# Designing a minibinder for a recombinase catalytic domain

How does a small protein cover a greasy surface that is surrounded by charge? The target here, a resolvase/invertase-type recombinase catalytic domain-containing protein from Roseobacteraceae, offers leucines and methionines alongside aspartates, glutamates and arginines. A binder has to bury the hydrocarbon while leaving each charged group either water or a partner.

Target sequence: MIAALYLRSATQNDDAIAEQHRSCAAHAAGRGWTVGEVFTDNGYNGLRDDRPGLGALRECLREGRASVVIAEDGVRFFRDLDKLADFAASCEAQGAKLSCVQGIGSMKNLMQRLIKEDIAERQRRTAGRTLA

Starting minibinder, 67 residues: SDEESAEKMLKIVDKMFDKMEKGELTDKEYKKYMDELDSVPSGSPIDKRIKKYLKAFIFIDYTDYVQ

The predicted pose of the binder on its target:
Amino acid sequence: MIAALYLRSATQNDDAIAEQHRSCAAHAAGRGWTVGEVFTDNGYNGLRDDRPGLGALRECLREGRASVVIAEDGVRFFRDLDKLADFAASCEAQGAKLSCVQGIGSMKNLMQRLIKEDIAERQRRTAGRTLA
Amino acid sequence: SDEESAEKMLKIVDKMFDKMEKGELTDKEYKKYMDELDSVPSGSPIDKRIKKYLKAFIFIDYTDYVQ
């Protein structure tokens, strides 16, 4: 697979970008993936949608120039979970995979917590109606 | 109904993660479970959001699993 890397720091920070680059490149190498294009938004907040590196990444995926996108974690793409989920869906729709170096264990725990919190919220609403 | 939808989604996700942790999830099973997850009725905006998030997280997690 050909991997695109996405690197982002909310403040201008060359060292943070360089560390993410090394980390994402090592992640690709460990999987036998070839690193292709590298997209960078240094000094851009993760709540902004108008990031130039992100825009170039979207075009790269739309044109099929990479089959997997790598970032250090999901927050590099978006601090907003809803936007991250939309981005992941967009990658899937375009036949690209999405990989996060920090990945597997923390994402599983977050998903389990979100499901449990939703069930508890609904049970509180049901219990409140019953008691009333 | 809404409680049943969230519980159904959780059960599907728990099966997927259990198989991934054991190294037993095949690509056919992944696609089958993702289709099953998508088919769970989700009438409320909260259920639709939970489904969207679960699909995205599994999609990301599965990318690294197949190494």

None of these binders has been made or tested, so all structures and binding effects are predictions. Each design mutates the reference, meaning the best binder so far, which is initially the starting sequence.

## Design 1: Ile50 to Arg and Asp61 to Leu

Both positions lie in the binder's third helix, where Ile50 grazes the target's Ile115 and Asp61 rests against its Ile104. The variant's predicted affinity seems lower than that of the reference, so neither mutation is kept.

Arg50 forms a salt bridge with target Asp118, and Leu61 touches target Ile104 and Met107. These plausible contacts do not explain the loss, and neither mutation can be blamed alone.

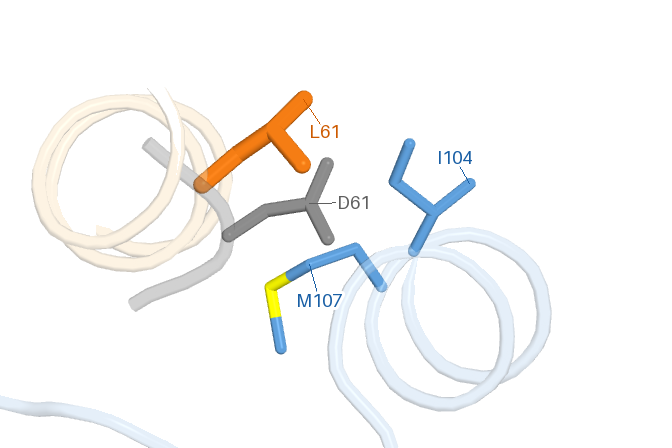
Asp61 to Leu, with the old side chain in gray, the new one in orange, and target Ile104 and Met107 in blue. Each close-up shows one of several predicted models, with close polar atoms joined by dashes; the text counts only contacts that most of the models share.

## Design 2: Phe59 to Glu

Phe59, in the binder's third helix, lies among target Ala88, Cys91, Glu92 and Leu98. What happens to predicted binding with glutamate is that it drops sharply, and the reference stands.

The variant cannot be placed reliably on the target. A carboxylate probably suits this largely nonpolar patch poorly, and Glu92 may repel it.

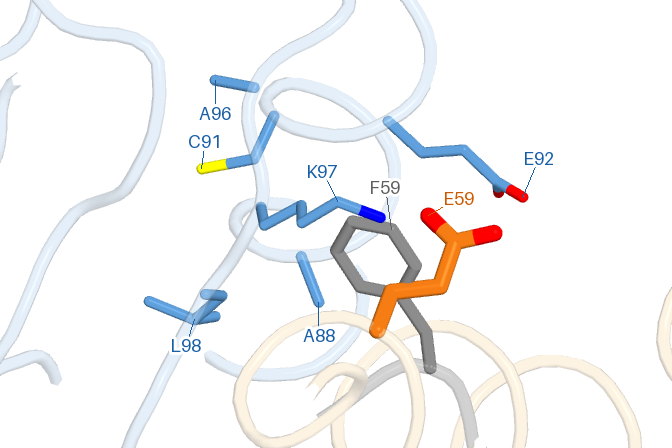
Phe59 to Glu, overlaid on the earlier design's pose, near target Ala88, Cys91, Glu92 and Leu98.

## Design 3: Phe57 to Lys

On the same helix, binder Phe57 contacts the target's Leu81, Met107, Leu110 and Met111. Against the reference, lysine is predicted to make a better binder, and this design becomes the new reference.

Lys57 lies along target Ile104 and Leu110 and hydrogen bonds to the backbone of Gly105. Lysine may fit because its hydrocarbon stem covers nonpolar surface while its amine reaches a carbonyl. Elsewhere, binder Arg49 gains a salt bridge to target Asp82, and binder Asp47 no longer sits near the like charge of target Asp118, which may also help. The binder's first helix loses contacts with target Ile115 and Arg122.

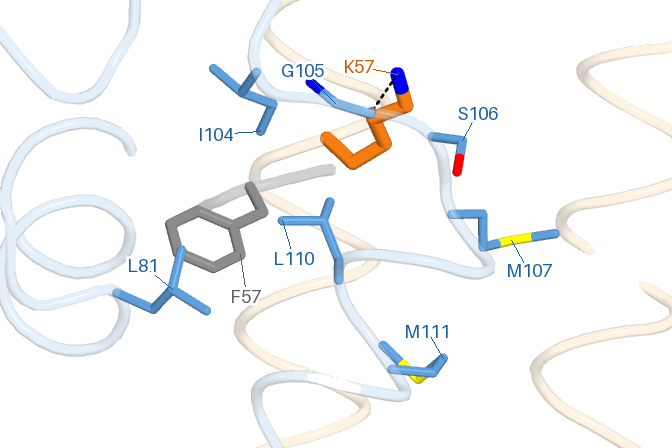
Phe57 to Lys among target residues including Ile104, Gly105, Met107 and Leu110.

## Design 4: Leu10 to Gln

Leu10, in the binder's first helix, now touches target Met107. All told, the glutamine variant is expected to bind about as well as the reference, so leucine stays.

Gln10 also touches Met107, although binder Leu54 loses contact with target Met111. The position apparently tolerates a polar side chain of similar size.

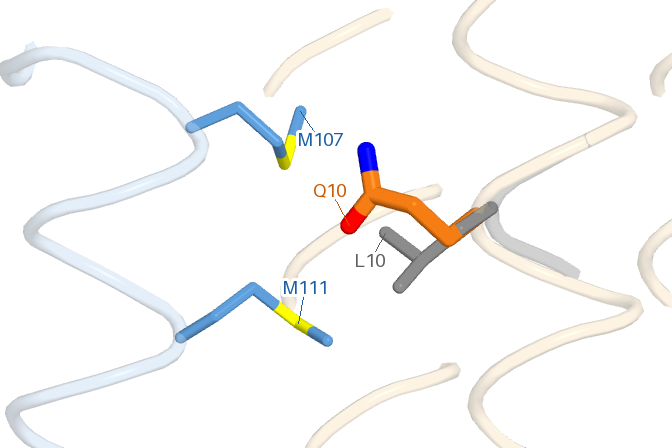
Leu10 to Gln beside target Met107 and Met111.

## Design 5: Asp14 to Trp and Phe59 to Leu

Asp14, in the binder's first helix, only brushes target Met107, while binder Phe59 meets target Ala88, Cys91, Glu92, Lys97 and Leu98. The predicted call on this pair is greatly reduced binding, and both mutations are dropped.

No dependable bound arrangement emerges. This design alone cannot tell us whether the bulky tryptophan, the missing phenyl ring or both are responsible.

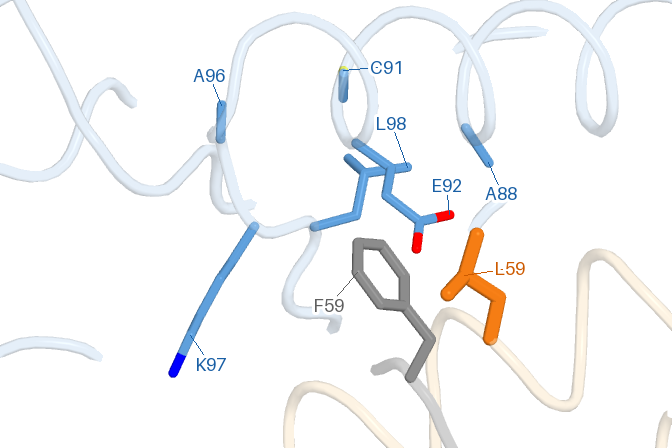
Phe59 to Leu with target Ala88, Cys91, Glu92, Lys97 and Leu98.

## Design 6: Phe59 to Leu

Here binder Phe59 changes by itself, in the same niche between a target helix and strand. Per the model, leucine probably impairs recognition of the target severely, and the reference keeps phenylalanine.

Again the pose is uncertain. Leucine is therefore enough to cause a large predicted loss, while the effect of Trp14 remains unknown. Being hydrophobic seems insufficient here, perhaps because a short, branched side chain cannot replace a broad, flat ring.

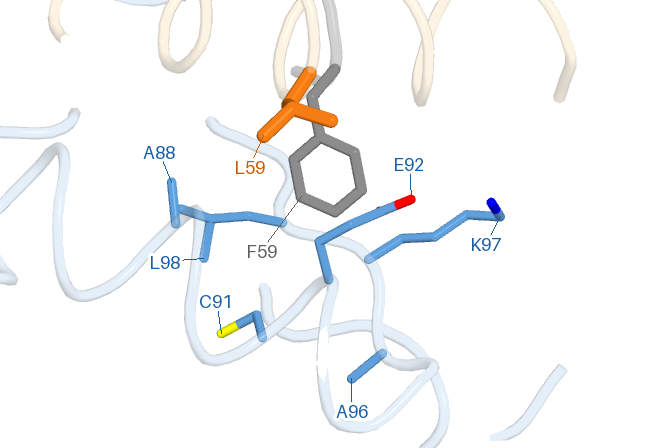
Phe59 to Leu as a single mutation, near target Ala88, Glu92, Lys97 and Leu98.

## Design 7: Met34 to Gln and Lys55 to Arg

Neither Met34, in the binder's second helix, nor Lys55, in its third, touches the target consistently. The variant's computed affinity appears higher than that of the reference, and both mutations are carried forward.

The new side chains converge on target Glu92, Gln34 with a hydrogen bond and Arg55 with a salt bridge. Amide and guanidinium groups both suit a carboxylate, so they plausibly secure the rim of the niche holding binder Phe59. Their separate contributions are unknown.

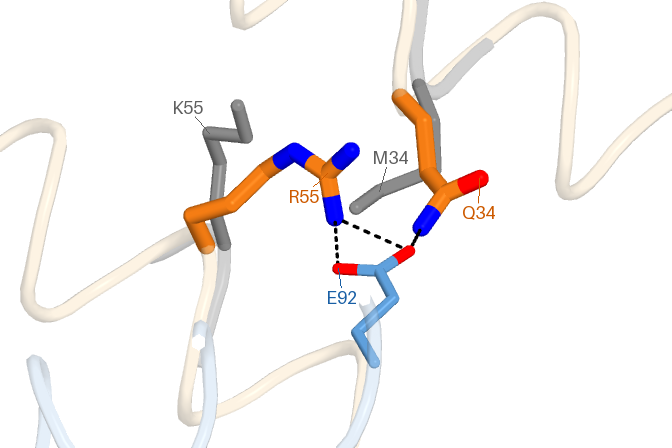
Met34 to Gln and Lys55 to Arg with target Glu92.

## Design 8: Phe59 to Met

Binder Phe59 still sits against target Ala88, Cys91, Glu92, Lys97 and Leu98. With methionine, modelled binding goes down steeply, and the mutation is discarded.

Met59 reaches Ala88, Lys97 and Leu98 but misses Cys91 and Glu92. Other contacts also slip, including that of binder Ile60 with target Cys100. A slender, flexible chain probably braces the helix less well than the ring does.

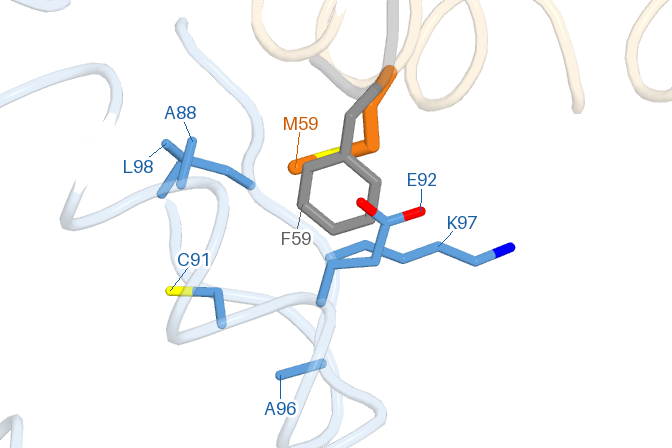
Phe59 to Met amid target Ala88, Cys91, Glu92, Lys97 and Leu98.

## Design 9: Asp2 to Glu

Asp2, at the start of the binder's first helix, has no lasting target contact in the reference. Glutamate is predicted to leave binding essentially unchanged and is not adopted.

The longer side chain does form a salt bridge with target Arg122. Near a chain end, that attraction may only just repay the cost of shedding water and holding two flexible side chains still.

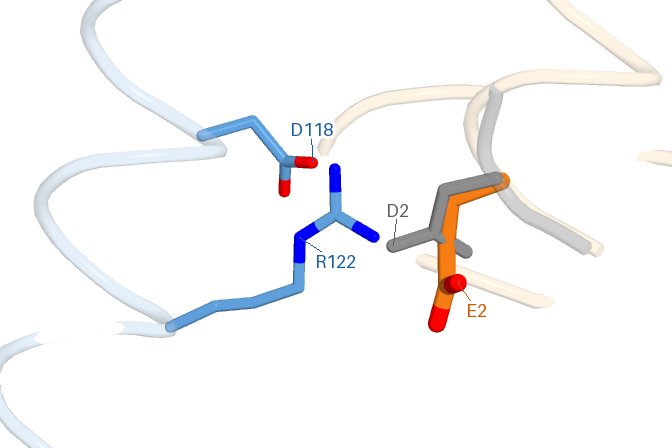
Asp2 to Glu near target Asp118 and Arg122.

## Design 10: Asp64 to Met

Late in the third helix, binder Asp64 hydrogen bonds to target His27 and Ser99 and forms a salt bridge with Arg31. All told, the methionine variant is predicted to bind more weakly, so aspartate remains.

Met64 touches His27 and Arg31 but makes none of those polar bonds. Binder Thr63 also loses its hydrogen bond to the backbone of target Leu98. The carboxylate likely pins this end of the helix in place.

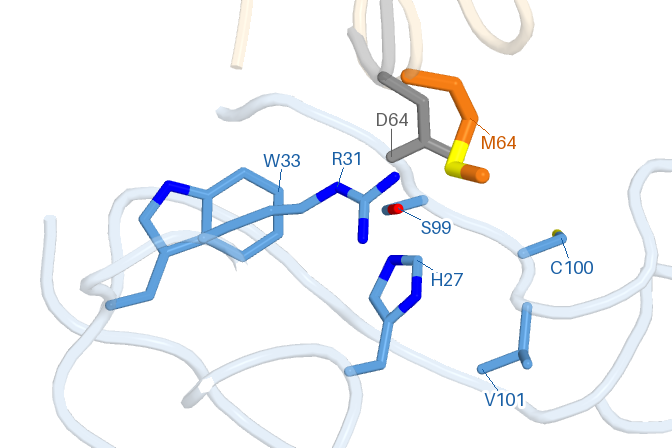
Asp64 to Met with target His27, Arg31, Trp33 and Ser99.

## Design 11: Asp2 to Asn

This mutation removes the charge from binder Asp2, which has no regular partner on the target. According to the model, recognition probably stays intact, and the reference is retained.

Asn2 finds no steady partner either, which fits a position outside the working interface. Far away, binder Gln67 picks up a contact with target Trp33, without evident benefit.

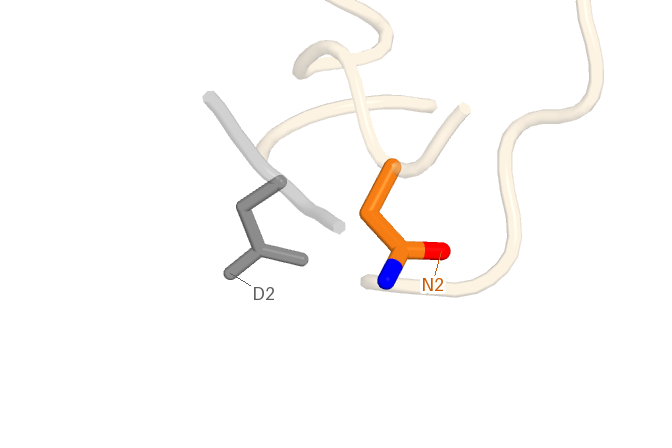
Asp2 to Asn, with the old binder overlaid on the new pose and no target residue close enough to draw.

## Design 12: Tyr53 to Val

Tyr53, in the binder's third helix, faces target Leu81, Leu110 and Leu114. Seemingly, the valine variant has higher predicted affinity, and it takes over as the reference.

Val53 touches the same leucines, so its partners alone do not explain the gain. A compact side chain without a hydroxyl may fit them more comfortably. Binder Arg49 also gains a salt bridge to target Asp118 and settles against Asp82, so part of the benefit could be indirect.

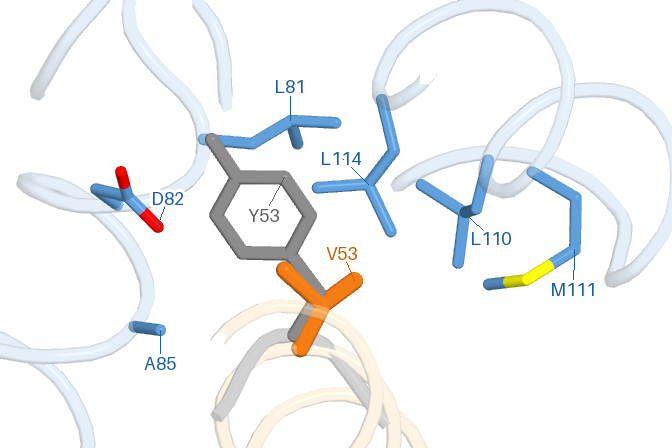
Tyr53 to Val beside target Leu81, Asp82, Leu110 and Leu114.

## Design 13: Ile46 to Leu

Early in the third helix, binder Ile46 leans on target Asp118. What happens to computed binding with leucine is that it stays put, as does the reference.

Leu46 keeps that contact, although binder Arg49 sits less snugly against target Asp82. Where the side chain branches appears to matter little here.

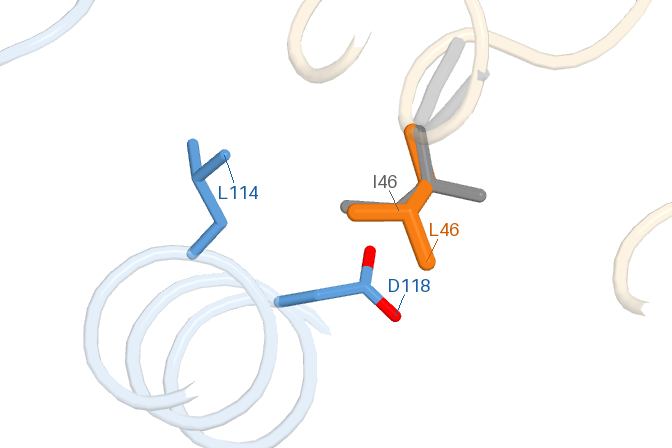
Ile46 to Leu near target Leu114 and Asp118.

## Design 14: Pro45 to Arg

Binder Pro45, near the start of the third helix, makes no persistent contact with the target. Against the reference, arginine is predicted to give a roughly equal binder, and it is not carried forward.

Arg45 forms a salt bridge with target Glu121, as does binder Arg49, but it also approaches the positive charge of target Arg125. Attraction and repulsion may cancel.

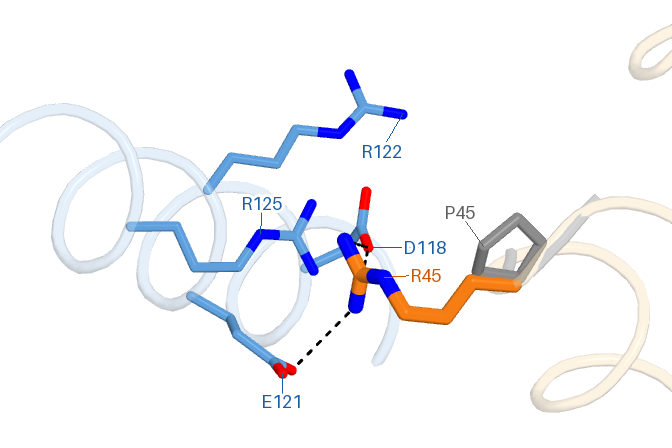
Pro45 to Arg with target Asp118, Glu121, Arg122 and Arg125.

## Design 15: Gln67 to Asn

Gln67, in the loop that ends the binder, skims target Met1, Arg31 and Trp33. On balance, the asparagine variant is modelled as binding no differently, so glutamine stays.

Asn67 rests against Trp33, while binder Thr63 loses contact with target Ser99. A terminal residue is probably mobile enough that this shortening has little consequence.

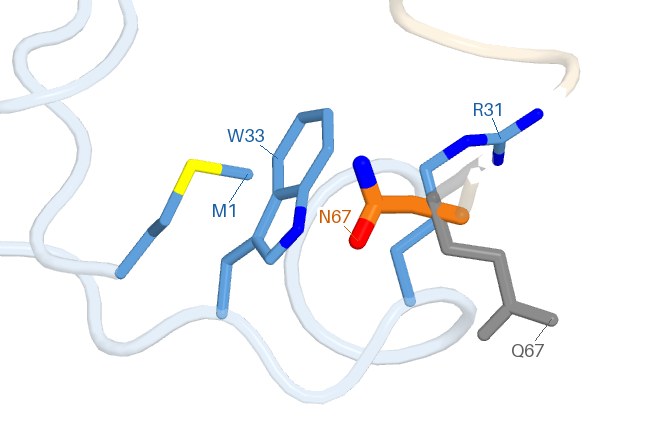
Gln67 to Asn beside target Met1, Arg31 and Trp33.

## Design 16: Phe59 to Met

In the reference that now carries Val53, binder Phe59 touches target Ala88, Glu92, Lys97 and Leu98. The predicted call for methionine is reduced binding, and phenylalanine is kept.

Met59 fails to reach Glu92. Binder Ile60 also parts from target Cys100, and binder Thr63 loses its hydrogen bond to the backbone of target Leu98. The penalty is smaller than in design 8, but again suggests that the ring supports its neighbors.

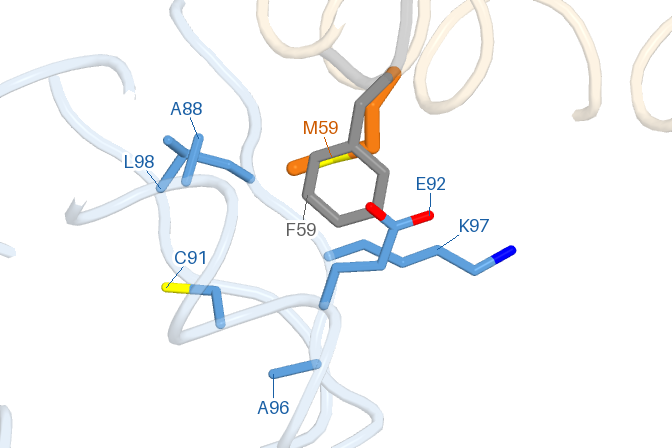
Phe59 to Met near target Ala88, Glu92, Lys97 and Leu98.

## What this target wants from a binder

The best overall is design 12, which combines Met34 to Gln, Tyr53 to Val, Lys55 to Arg and Phe57 to Lys. It is predicted to bind far better than the starting design, with a confidently modelled interface.

Final sequence: SDEESAEKMLKIVDKMFDKMEKGELTDKEYKKYQDELDSVPSGSPIDKRIKKVLRAKIFIDYTDYVQ

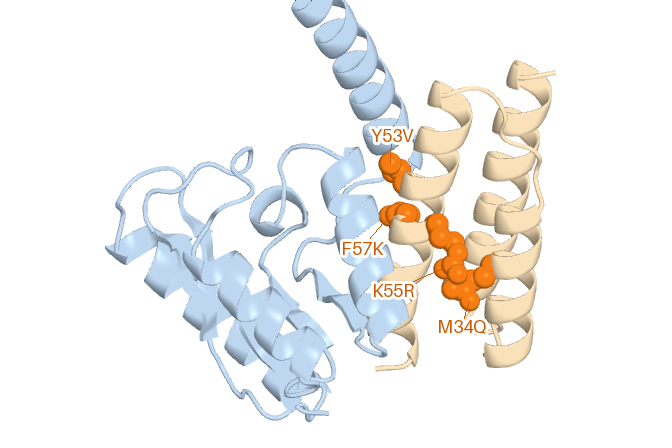
The final complex, with the target in pale blue, the binder in pale orange, and side chains that differ from the start as orange spheres.

The predictions favor an interface carried by the binder's third helix. They prefer phenylalanine at position 59 over glutamate, leucine and methionine, and a compact valine over tyrosine at 53, facing the target's leucines. At 57 they favor lysine, which offers both a nonpolar stem and a hydrogen bond to the target backbone. Binder Leu54 and Ile60 add hydrophobic contacts, though neither is varied here.

Around that core, the predictions favor matched polar groups: binder Asp64 against target His27, Arg31 and Ser99, and binder Gln34 with Arg55 against target Glu92. The mutations tried at binder positions 2, 10, 45, 46 and 67 make little predicted difference. The things to avoid are giving up the ring at 59, trading the carboxylate at 64 for a nonpolar group, and assuming that every new salt bridge improves predicted binding.